The target is the bacterial septation protein SpoVG.

Target sequence: MKVVRMNHLKSNSGGKTAAFFDIQTDDGIIIKGFRIVNGSNGLFISAPDEKGKDGKYYETVTLPKEMKNDLEKLALEEYNKTKG

Starting nanobody (numbered sequentially, without an antibody scheme): DVQLVESGGGLVQPGGSLRLSCAASGFTFSKHVMGWFRQAPGKEREFIGAISRKGLIKYYAISERGRFTISRDNSKNTLYLQMNSLRPEDTAVYYCAAAELGQNVEGYEADFAYWGQGTLVTVSS

Computed backbone of the complex, before any changes:
């Protein structure tokens, strides 16, 4: 699993999202639109979701928990290397 | 002689459920990323979602509001689509598709090399 793109957001927005990133999995899927989010306890990742016409948000990807944890570590490393 | 054969389509009332199946033959099913597409009358074919080779990773274009679930059983060479809370706008021909060996997918039609002939789902009162 690897991060194949990372877009940093400009720092003076009012939003909690610090960056968007895309991944390529080892099992044949490319997933776009992960986010790095400024949380109260530091940065974390959020899976892609989309707002339906009904106004509700729906996740677009399902990952095993261990894979999500490994991805968070990898993505934050990449974010810190490329920030600035 | 790659073959993908969808089944399970039919007429269903709004709010109902259907489970579609796609039986695969002529290739090593477990080595291919699989996907579902649909084409409503008068519209272009649209991506529903994909499932990784081992079935651990599932990706959905605009998640049909959490109503659709993709699964696969590699021991039976079969791909599934569970559709719940169906609406009239879900009326379409549903297609099973397979990527080439070694192909990574992100949801474009061009990611998929092999296609079934489709199964019709009609959602109507």
């Amino acid at each position: 699993m690897k991060v194949v793109r990372m877009n940093h957001l400009k720092s003076n927005s009012g939003g909690k999202t610090a960056a968007f990133f895309d991944i390529q999995t080892d099992d044949g899927i490319i997933i776009k639109g992960f986010r790095i989010v400024n949380g109260s306890n530091g940065l974390f990742i959020s899976a892609p979701d989309e707002k339906g016409k009904d106004g509700k948000y729906y996740e677009t990807v399902t990952l095993p928990k261990e894979m999500k944890n490994d991805l968070e570590k990898l993505a934050l490393e990449e974010y810190n290397k490329t920030k600035g | 002689d790659v073959q993908l054969v969808e089944s399970g389509g039919g007429l269903v009332q709004p709010g109902g459920s259907l489970r579609l199946s796609c039986a695969a033959s002529g290739f090593t099913f477990s080595k291919h990323v699989m996907g579902w597409f649909r084409q409503a009358p008068g519209k272009e074919r649209e991506f529903i979602g994909a499932i990784s080779r081992k079935g651990l990773i599932k990706y959905y274009a605009i998640s049909e509001r959490g109503r659709f679930t993709i699964s696969r059983d590699n021991s039976k060479n079969t791909l599934y689509l569970q559709m719940n809370s169906l609406r009239p706008e879900d009326t379409a021909v549903y297609y099973c598709a397979a990527a080439e060996l070694g192909q990574n997918v992100e949801g474009y039609e061009a990611d998929f090399a092999y296609w079934g002939q489709g199964t019709l789902v009609t959602v109507s009162s």

All structures and outcomes below were predicted by computation, and none was measured.

The first design combined G55A and Y59H in CDR2 with N104H in CDR3. The starting nanobody had no reliable placement on the target, so the old residues had no assignable partners. The calculation rated the variant about level with the start, which remained the running best. The variant could not be placed either.

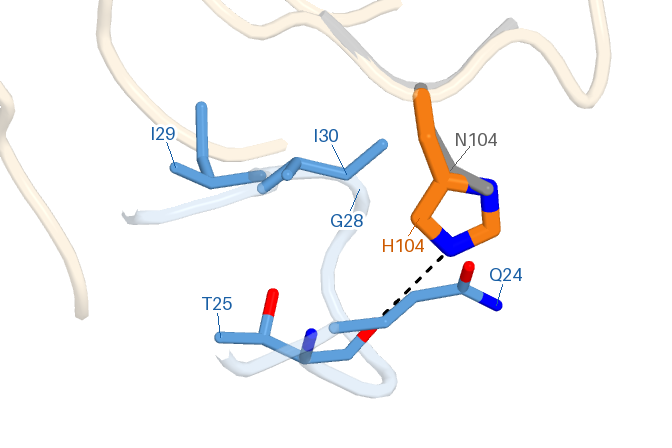
N104H near target Gln24 and Ile30, with the old side chain gray, the new one orange and target residues blue. The close-ups each come from a single predicted structure, whose polar contacts are dashed; some don't hold up in repeat predictions, and the text doesn't count them.

Next came S52G and R53K in CDR2 with Y108F in CDR3, again at positions without defined contacts. Predicted binding was essentially unchanged and the pose stayed uncertain. Lysine had preserved the long, positively charged character of position 53.

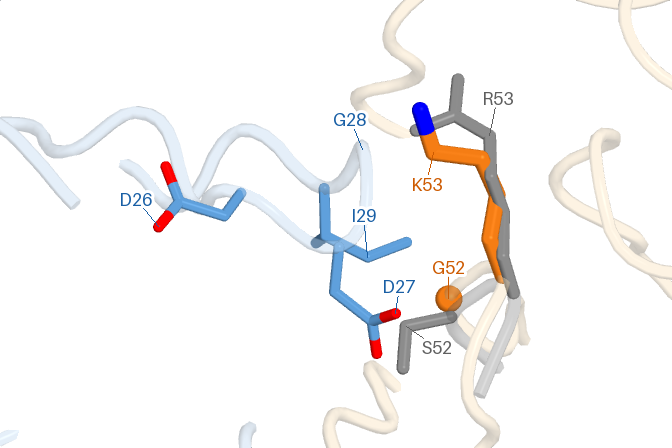
R53K and S52G beside target Asp26, Asp27, Gly28 and Ile29.

Y108I alone exchanged the same CDR3 aromatic ring for a branched aliphatic side chain. It was neither favored nor disfavored, and no binding mode emerged that could explain why.

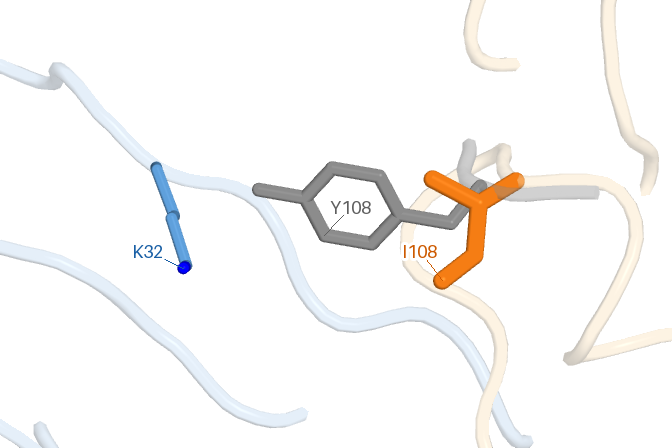
Y108I with target Lys32.

R53T replaced the CDR2 arginine, which had no known partner, with a short, neutral side chain bearing a hydroxyl. This design was a far better predicted binder and became the running best. The nanobody now settled into a defined pose, with Thr53 lying against Asp27 in a target loop and hydrogen bonding to it, including through the backbone. Arginine might seem the natural partner for an aspartate, but this spot probably needed a more compact polar residue that let the loops approach closely.

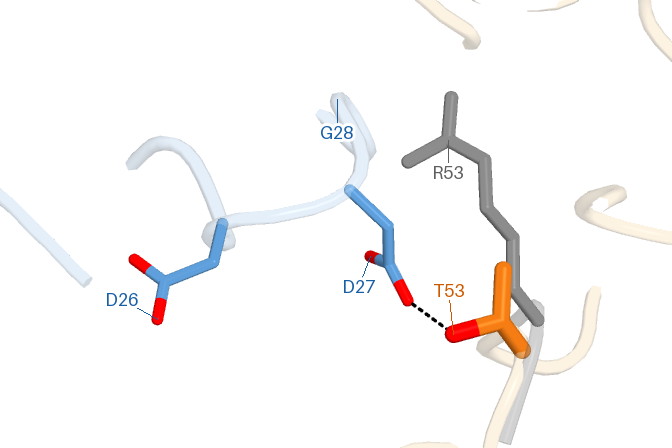
R53T beside target Asp26, Asp27 and Gly28.

With Thr53 carried forward, I57L and K58H in CDR2 were joined by V105A in CDR3. Ile57 had rested on target Thr25, Leu63 and Met67, and Lys58 had paired backbones with target Thr62. Val105 had made backbone hydrogen bonds to target Gly28 and Ile30 while touching Ile29. The calculation strongly disfavored the combination, and the pose became uncertain. Losing two beta-branched residues, which suit extended backbones, may have loosened both loops.

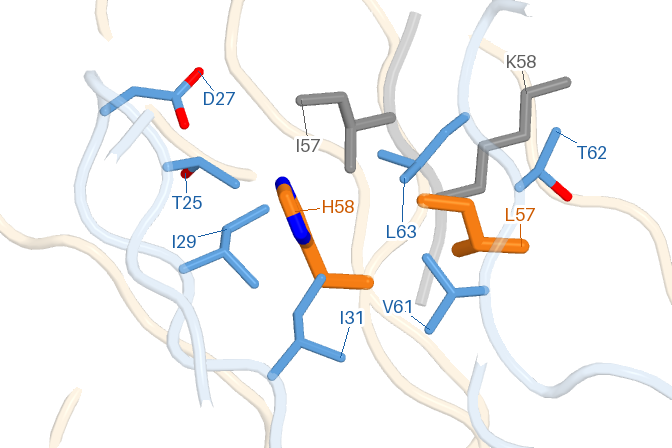
I57L and K58H, laid onto the earlier pose, near target Thr25, Thr62 and Leu63.

Another design combined S52H, K58L and V105W. Ser52 had only grazed target Asp27 and Ile29, while Lys58 and Val105 had supplied the backbone pairing just described. The result was a much poorer predicted binder with no dependable placement. Rings at positions 52 and 105 could have crowded the target loop, though no single substitution could be blamed.

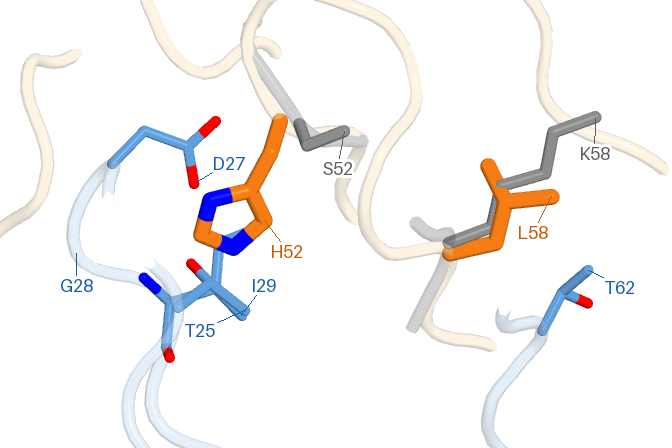
K58L and S52H, laid onto the earlier pose, with target Asp27, Ile29 and Thr62.

V33K in CDR1 was paired with N104L. Val33 had contacted target Asp27 and Ile29, and Asn104 had hydrogen bonded to target Gln24 while leaning on Ile30. This pair was heavily disfavored, leaving no trustworthy pose. Lysine may have brought too much length and charge beside target Ile29, and a leucine side chain could not replace the asparagine's hydrogen bond.

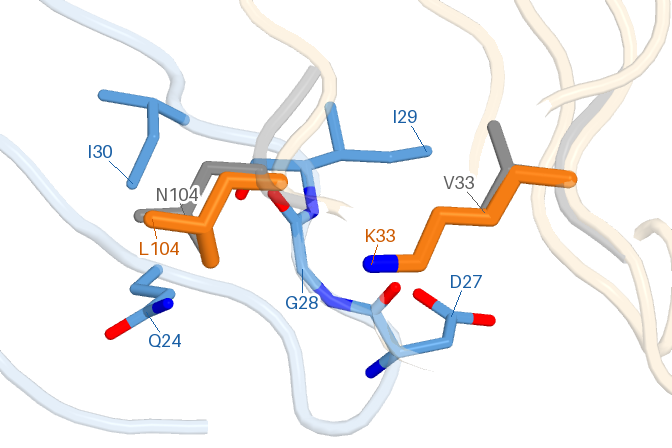
V33K and N104L, laid onto the earlier pose, near target Gln24, Asp27, Ile29 and Ile30.

V33L, S52F and Q103M all bordered target Asp27. Val33 had sat against it and Ile29, Ser52 had brushed the same pair, and Gln103 in CDR3 had lightly touched it and Gly28. Predicted binding was far poorer, and the nanobody could no longer be positioned reliably. The added bulk at 33 and 52 plausibly exceeded the available room, since a light contact need not mean an empty pocket.

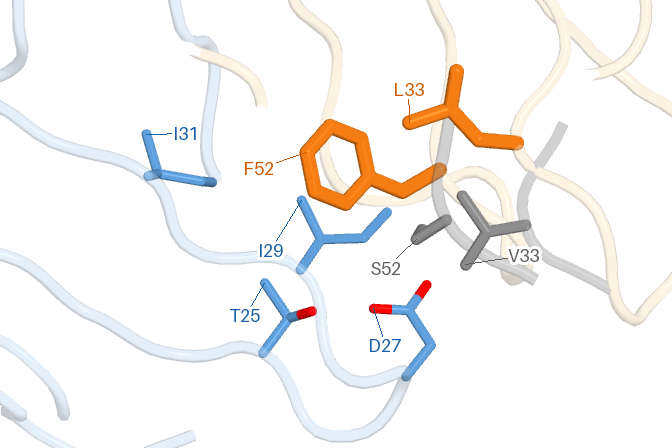
S52F and V33L with target Thr25, Asp27, Ile29 and Ile31.

L56I and I57L swapped two neighboring isomers in CDR2. Leu56 had covered target Pro64 and the helix residue Met67, and Ile57 had met target Thr25, Leu63 and Met67. The swap was sharply disfavored by the calculation and gave no clear pose. Hydrophobicity had hardly changed, which suggested that the position of the side-chain branch mattered here.

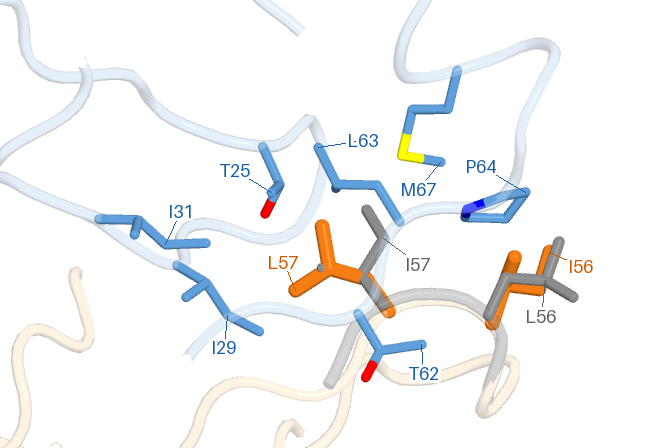
I57L and L56I near target Thr25, Leu63, Pro64 and Met67.

S52N and L56Y changed the serine at the edge of target Asp27 and Ile29 and the leucine over target Pro64 and Met67. This was a poorer predicted binder. Asn52 kept the same faint contacts, while Tyr56 retained Pro64 but lost Met67. A flat ring may have fitted that surface less well than leucine, although its effect was not isolated.

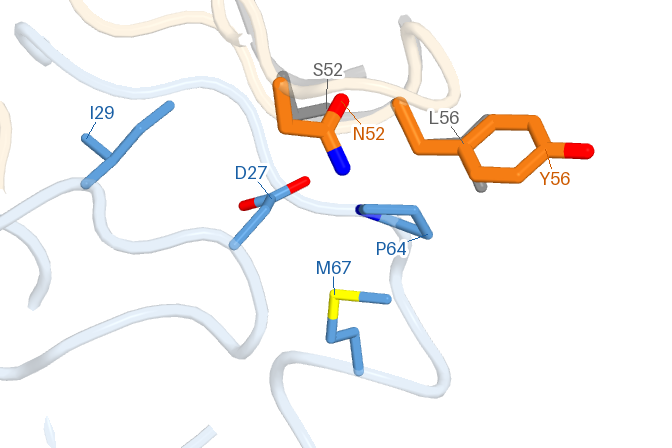
L56Y and S52N with target Asp27, Ile29, Pro64 and Met67.

L56F with I57L returned to the two residues that had shared target Met67. The calculation disfavored this design. Phe56, like tyrosine, reached only target Pro64. Leu57 kept target Thr25 and Met67 but traded Leu63 for Ile29 and Ile31, and binder Lys58 stopped packing against target Thr62. The new contacts apparently did not repay the looser fit along the target's 62 to 67 stretch.

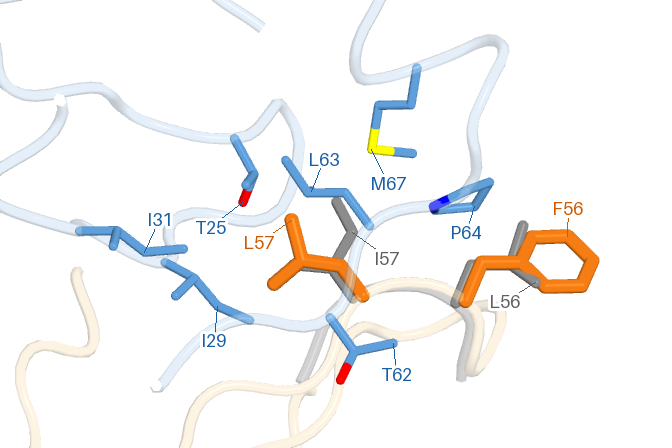
I57L and L56F among target Thr25, Ile29, Ile31, Leu63, Pro64 and Met67.

V105Y was tested alone, at the residue that had touched target Ile29 and bonded to the backbone on either side of it. The design was a far poorer predicted binder, with no settled pose. Tyrosine could in principle make the same backbone bonds, so its large ring probably kept CDR3 from lying close to the target strand.

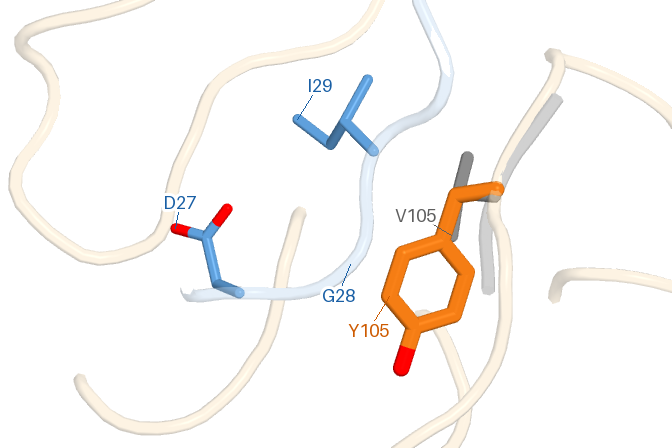
V105Y beside target Asp27, Gly28 and Ile29.

K58I, N104P and A110S came together. Lys58 had paired with target Thr62, Asn104 had engaged target Gln24 and Ile30, and Ala110 in CDR3 had no lasting partner. The calculation showed no real preference, so the running best stood. Ile58 preserved the Thr62 interactions, Pro104 kept Ile30 without the Gln24 bond, and Ser110 remained uninvolved. Binder Arg65 also lost its contact with target Thr60. Neither the lysine's charge nor the Gln24 bond appeared essential, though gains and losses may have cancelled.

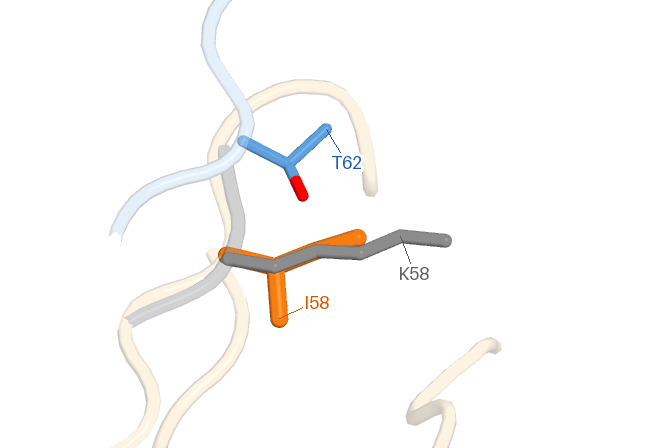
K58I with target Thr62.

I57T put a smaller, polar residue where isoleucine had nestled among target Thr25, Leu63 and Met67. It was disfavored. Thr57 held only Leu63, and binder Arg65 again came away from target Thr60. Because threonine is also beta-branched, the position seemed to need nonpolar bulk as well as shape.

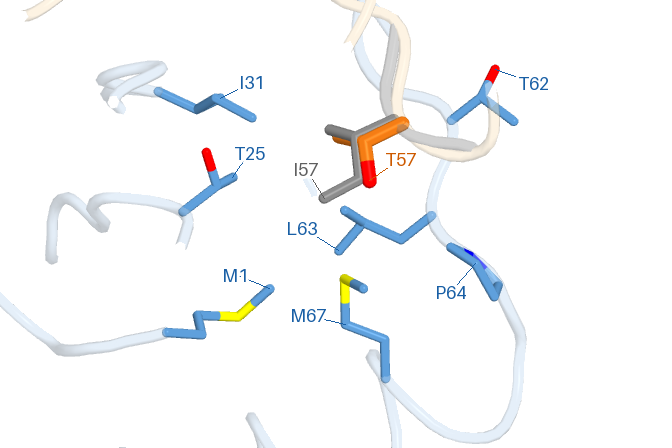
I57T near target Thr25, Ile31, Leu63 and Met67.

T53H replaced the threonine that had hydrogen bonded to target Asp27. The two designs were about equal as predicted binders, and Thr53 was retained. Histidine reproduced both the hydrogen bonding and the packing, suggesting that the site accepted different polar donors with less reach than arginine or lysine.

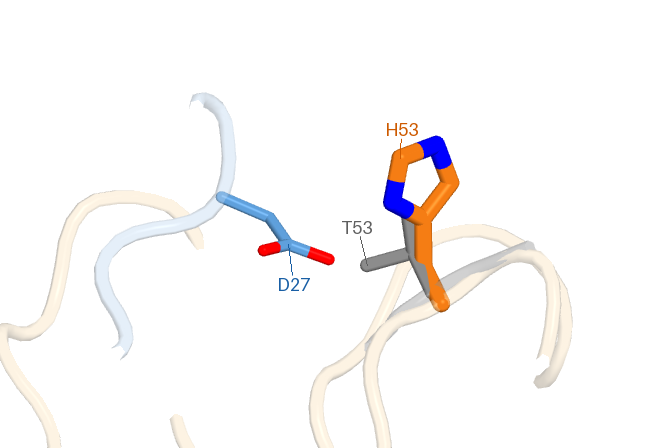
T53H with target Asp27.

The next design carried I51M and Y59H in CDR2 and E106W in CDR3. Along one target strand, Ile51 had skimmed Ile29, Tyr59 had lain on Ile31, and Glu106 had contacted Ile30 and formed a salt bridge with Lys32. The calculation strongly disfavored the set and found no reliable pose. Removing the charge pair was one plausible cause, but the other substitutions could have contributed.

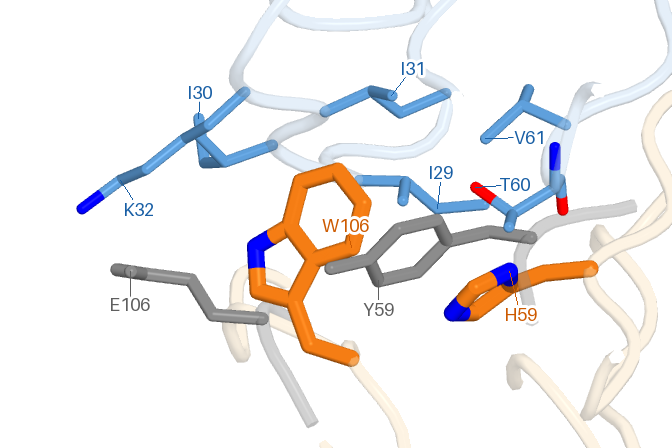
Y59H and E106W near target Ile30, Ile31, Lys32 and Thr60.

S52T and Y59L altered the serine bordering target Asp27 and Ile29 and the tyrosine on target Ile31. A poorer predicted binder resulted. Thr52 pressed more fully against target Thr25, Asp27 and Ile29, while Leu59 contacted Ile29 in place of Ile31. Crowding around Ile29 was possible, but the contacts did not clearly explain the decline.

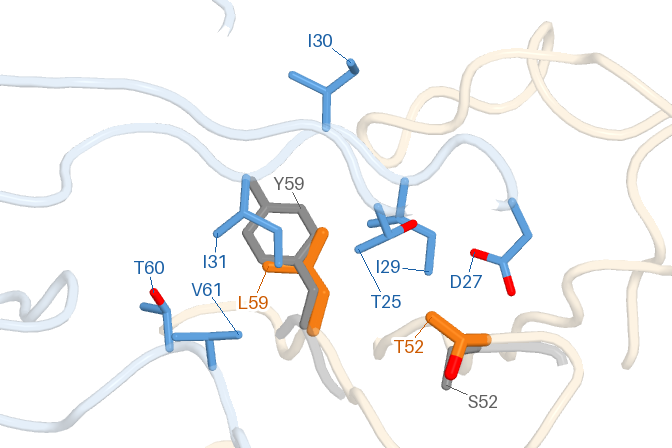
Y59L and S52T with target Thr25, Asp27, Ile29 and Ile31.

A50V was combined with K58I, both in CDR2. Ala50 had made no consistent contact, and Lys58 had lain backbone to backbone with target Thr62. The calculation favored this design, which became the running best. Val50 now reached target Ile29, and Ile58 maintained the Thr62 pairing. The added hydrophobic contact was a likely contributor, and isoleucine's preference for extended backbones may have helped, but neither substitution was tested alone.

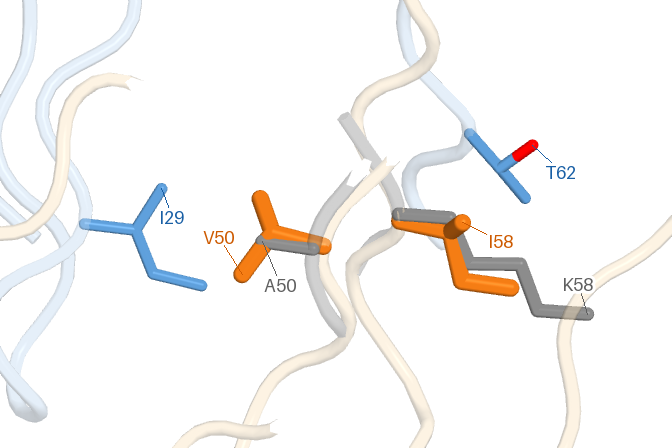
K58I and A50V with target Ile29 and Thr62.

On that background came K54N and Y59L in CDR2 and E109P in CDR3. Tyr59 had been touching target Ile31 and Thr60, whereas Lys54 and Glu109 had no steady partners. This was a better predicted binder, and all three substitutions were kept. Asn54 just reached target Met67, Leu59 retained only Thr60, and Pro109 stayed off the interface. These contacts did not account for the gain, and Y59L had now appeared in both a favored and a disfavored combination.

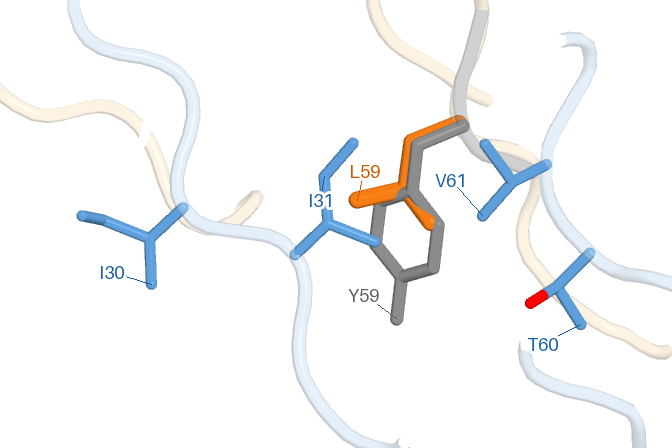
Y59L near target Ile30, Ile31, Thr60 and Val61.

That design was the best overall. Carrying A50V, R53T, K54N, K58I, Y59L and E109P, it was a far better predicted binder than the start and had a confidently modelled interface.

Final sequence: DVQLVESGGGLVQPGGSLRLSCAASGFTFSKHVMGWFRQAPGKEREFIGVISTNGLIILYAISERGRFTISRDNSKNTLYLQMNSLRPEDTAVYYCAAAELGQNVEGYPADFAYWGQGTLVTVSS

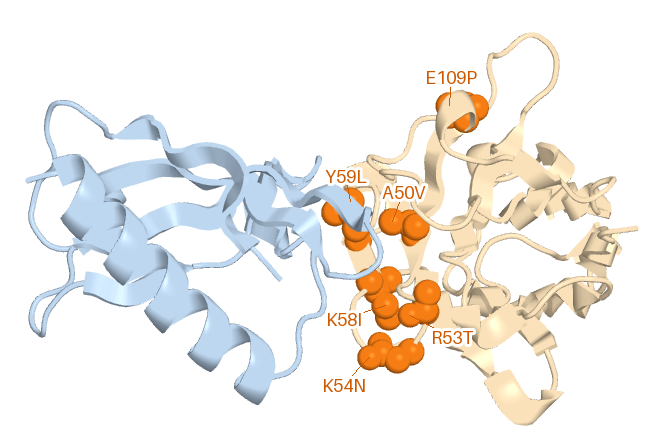
The final complex, with the target pale blue, the binder pale orange and side chains that differ from the start as orange spheres.

For this target, the predictions most clearly favored a compact hydrogen-bonding residue at binder position 53, threonine or histidine, facing target Asp27. Around it they favored modest aliphatic side chains: Val33 and Val50 on target Ile29, Leu56 on target Pro64 and Met67, and Ile57 among target Thr25, Leu63 and Met67.

Backbone pairing carried much of the remaining modelled interface, joining binder Ile58 and Tyr60 to target Thr62 and Thr60, and binder Val105 to target Gly28 and Ile30. The favored design also kept binder Glu106 opposite target Lys32, with the seemingly more tolerant position 104 beside target Gln24 and Ile30. In the nanobody framework, Ile62 met target Glu50, Tyr58 and Thr60, and Arg65 met target Tyr58 and Glu59, although neither was varied.

The predictions argued against a long, positive side chain at binder position 53, a large aromatic at 105 and a small polar residue at 57. With less certainty, because those substitutions came in groups, they also disfavored enlarging 33 or 52, putting a ring at 56, moving the branch at 56 or 57, and giving up the negative charge at 106.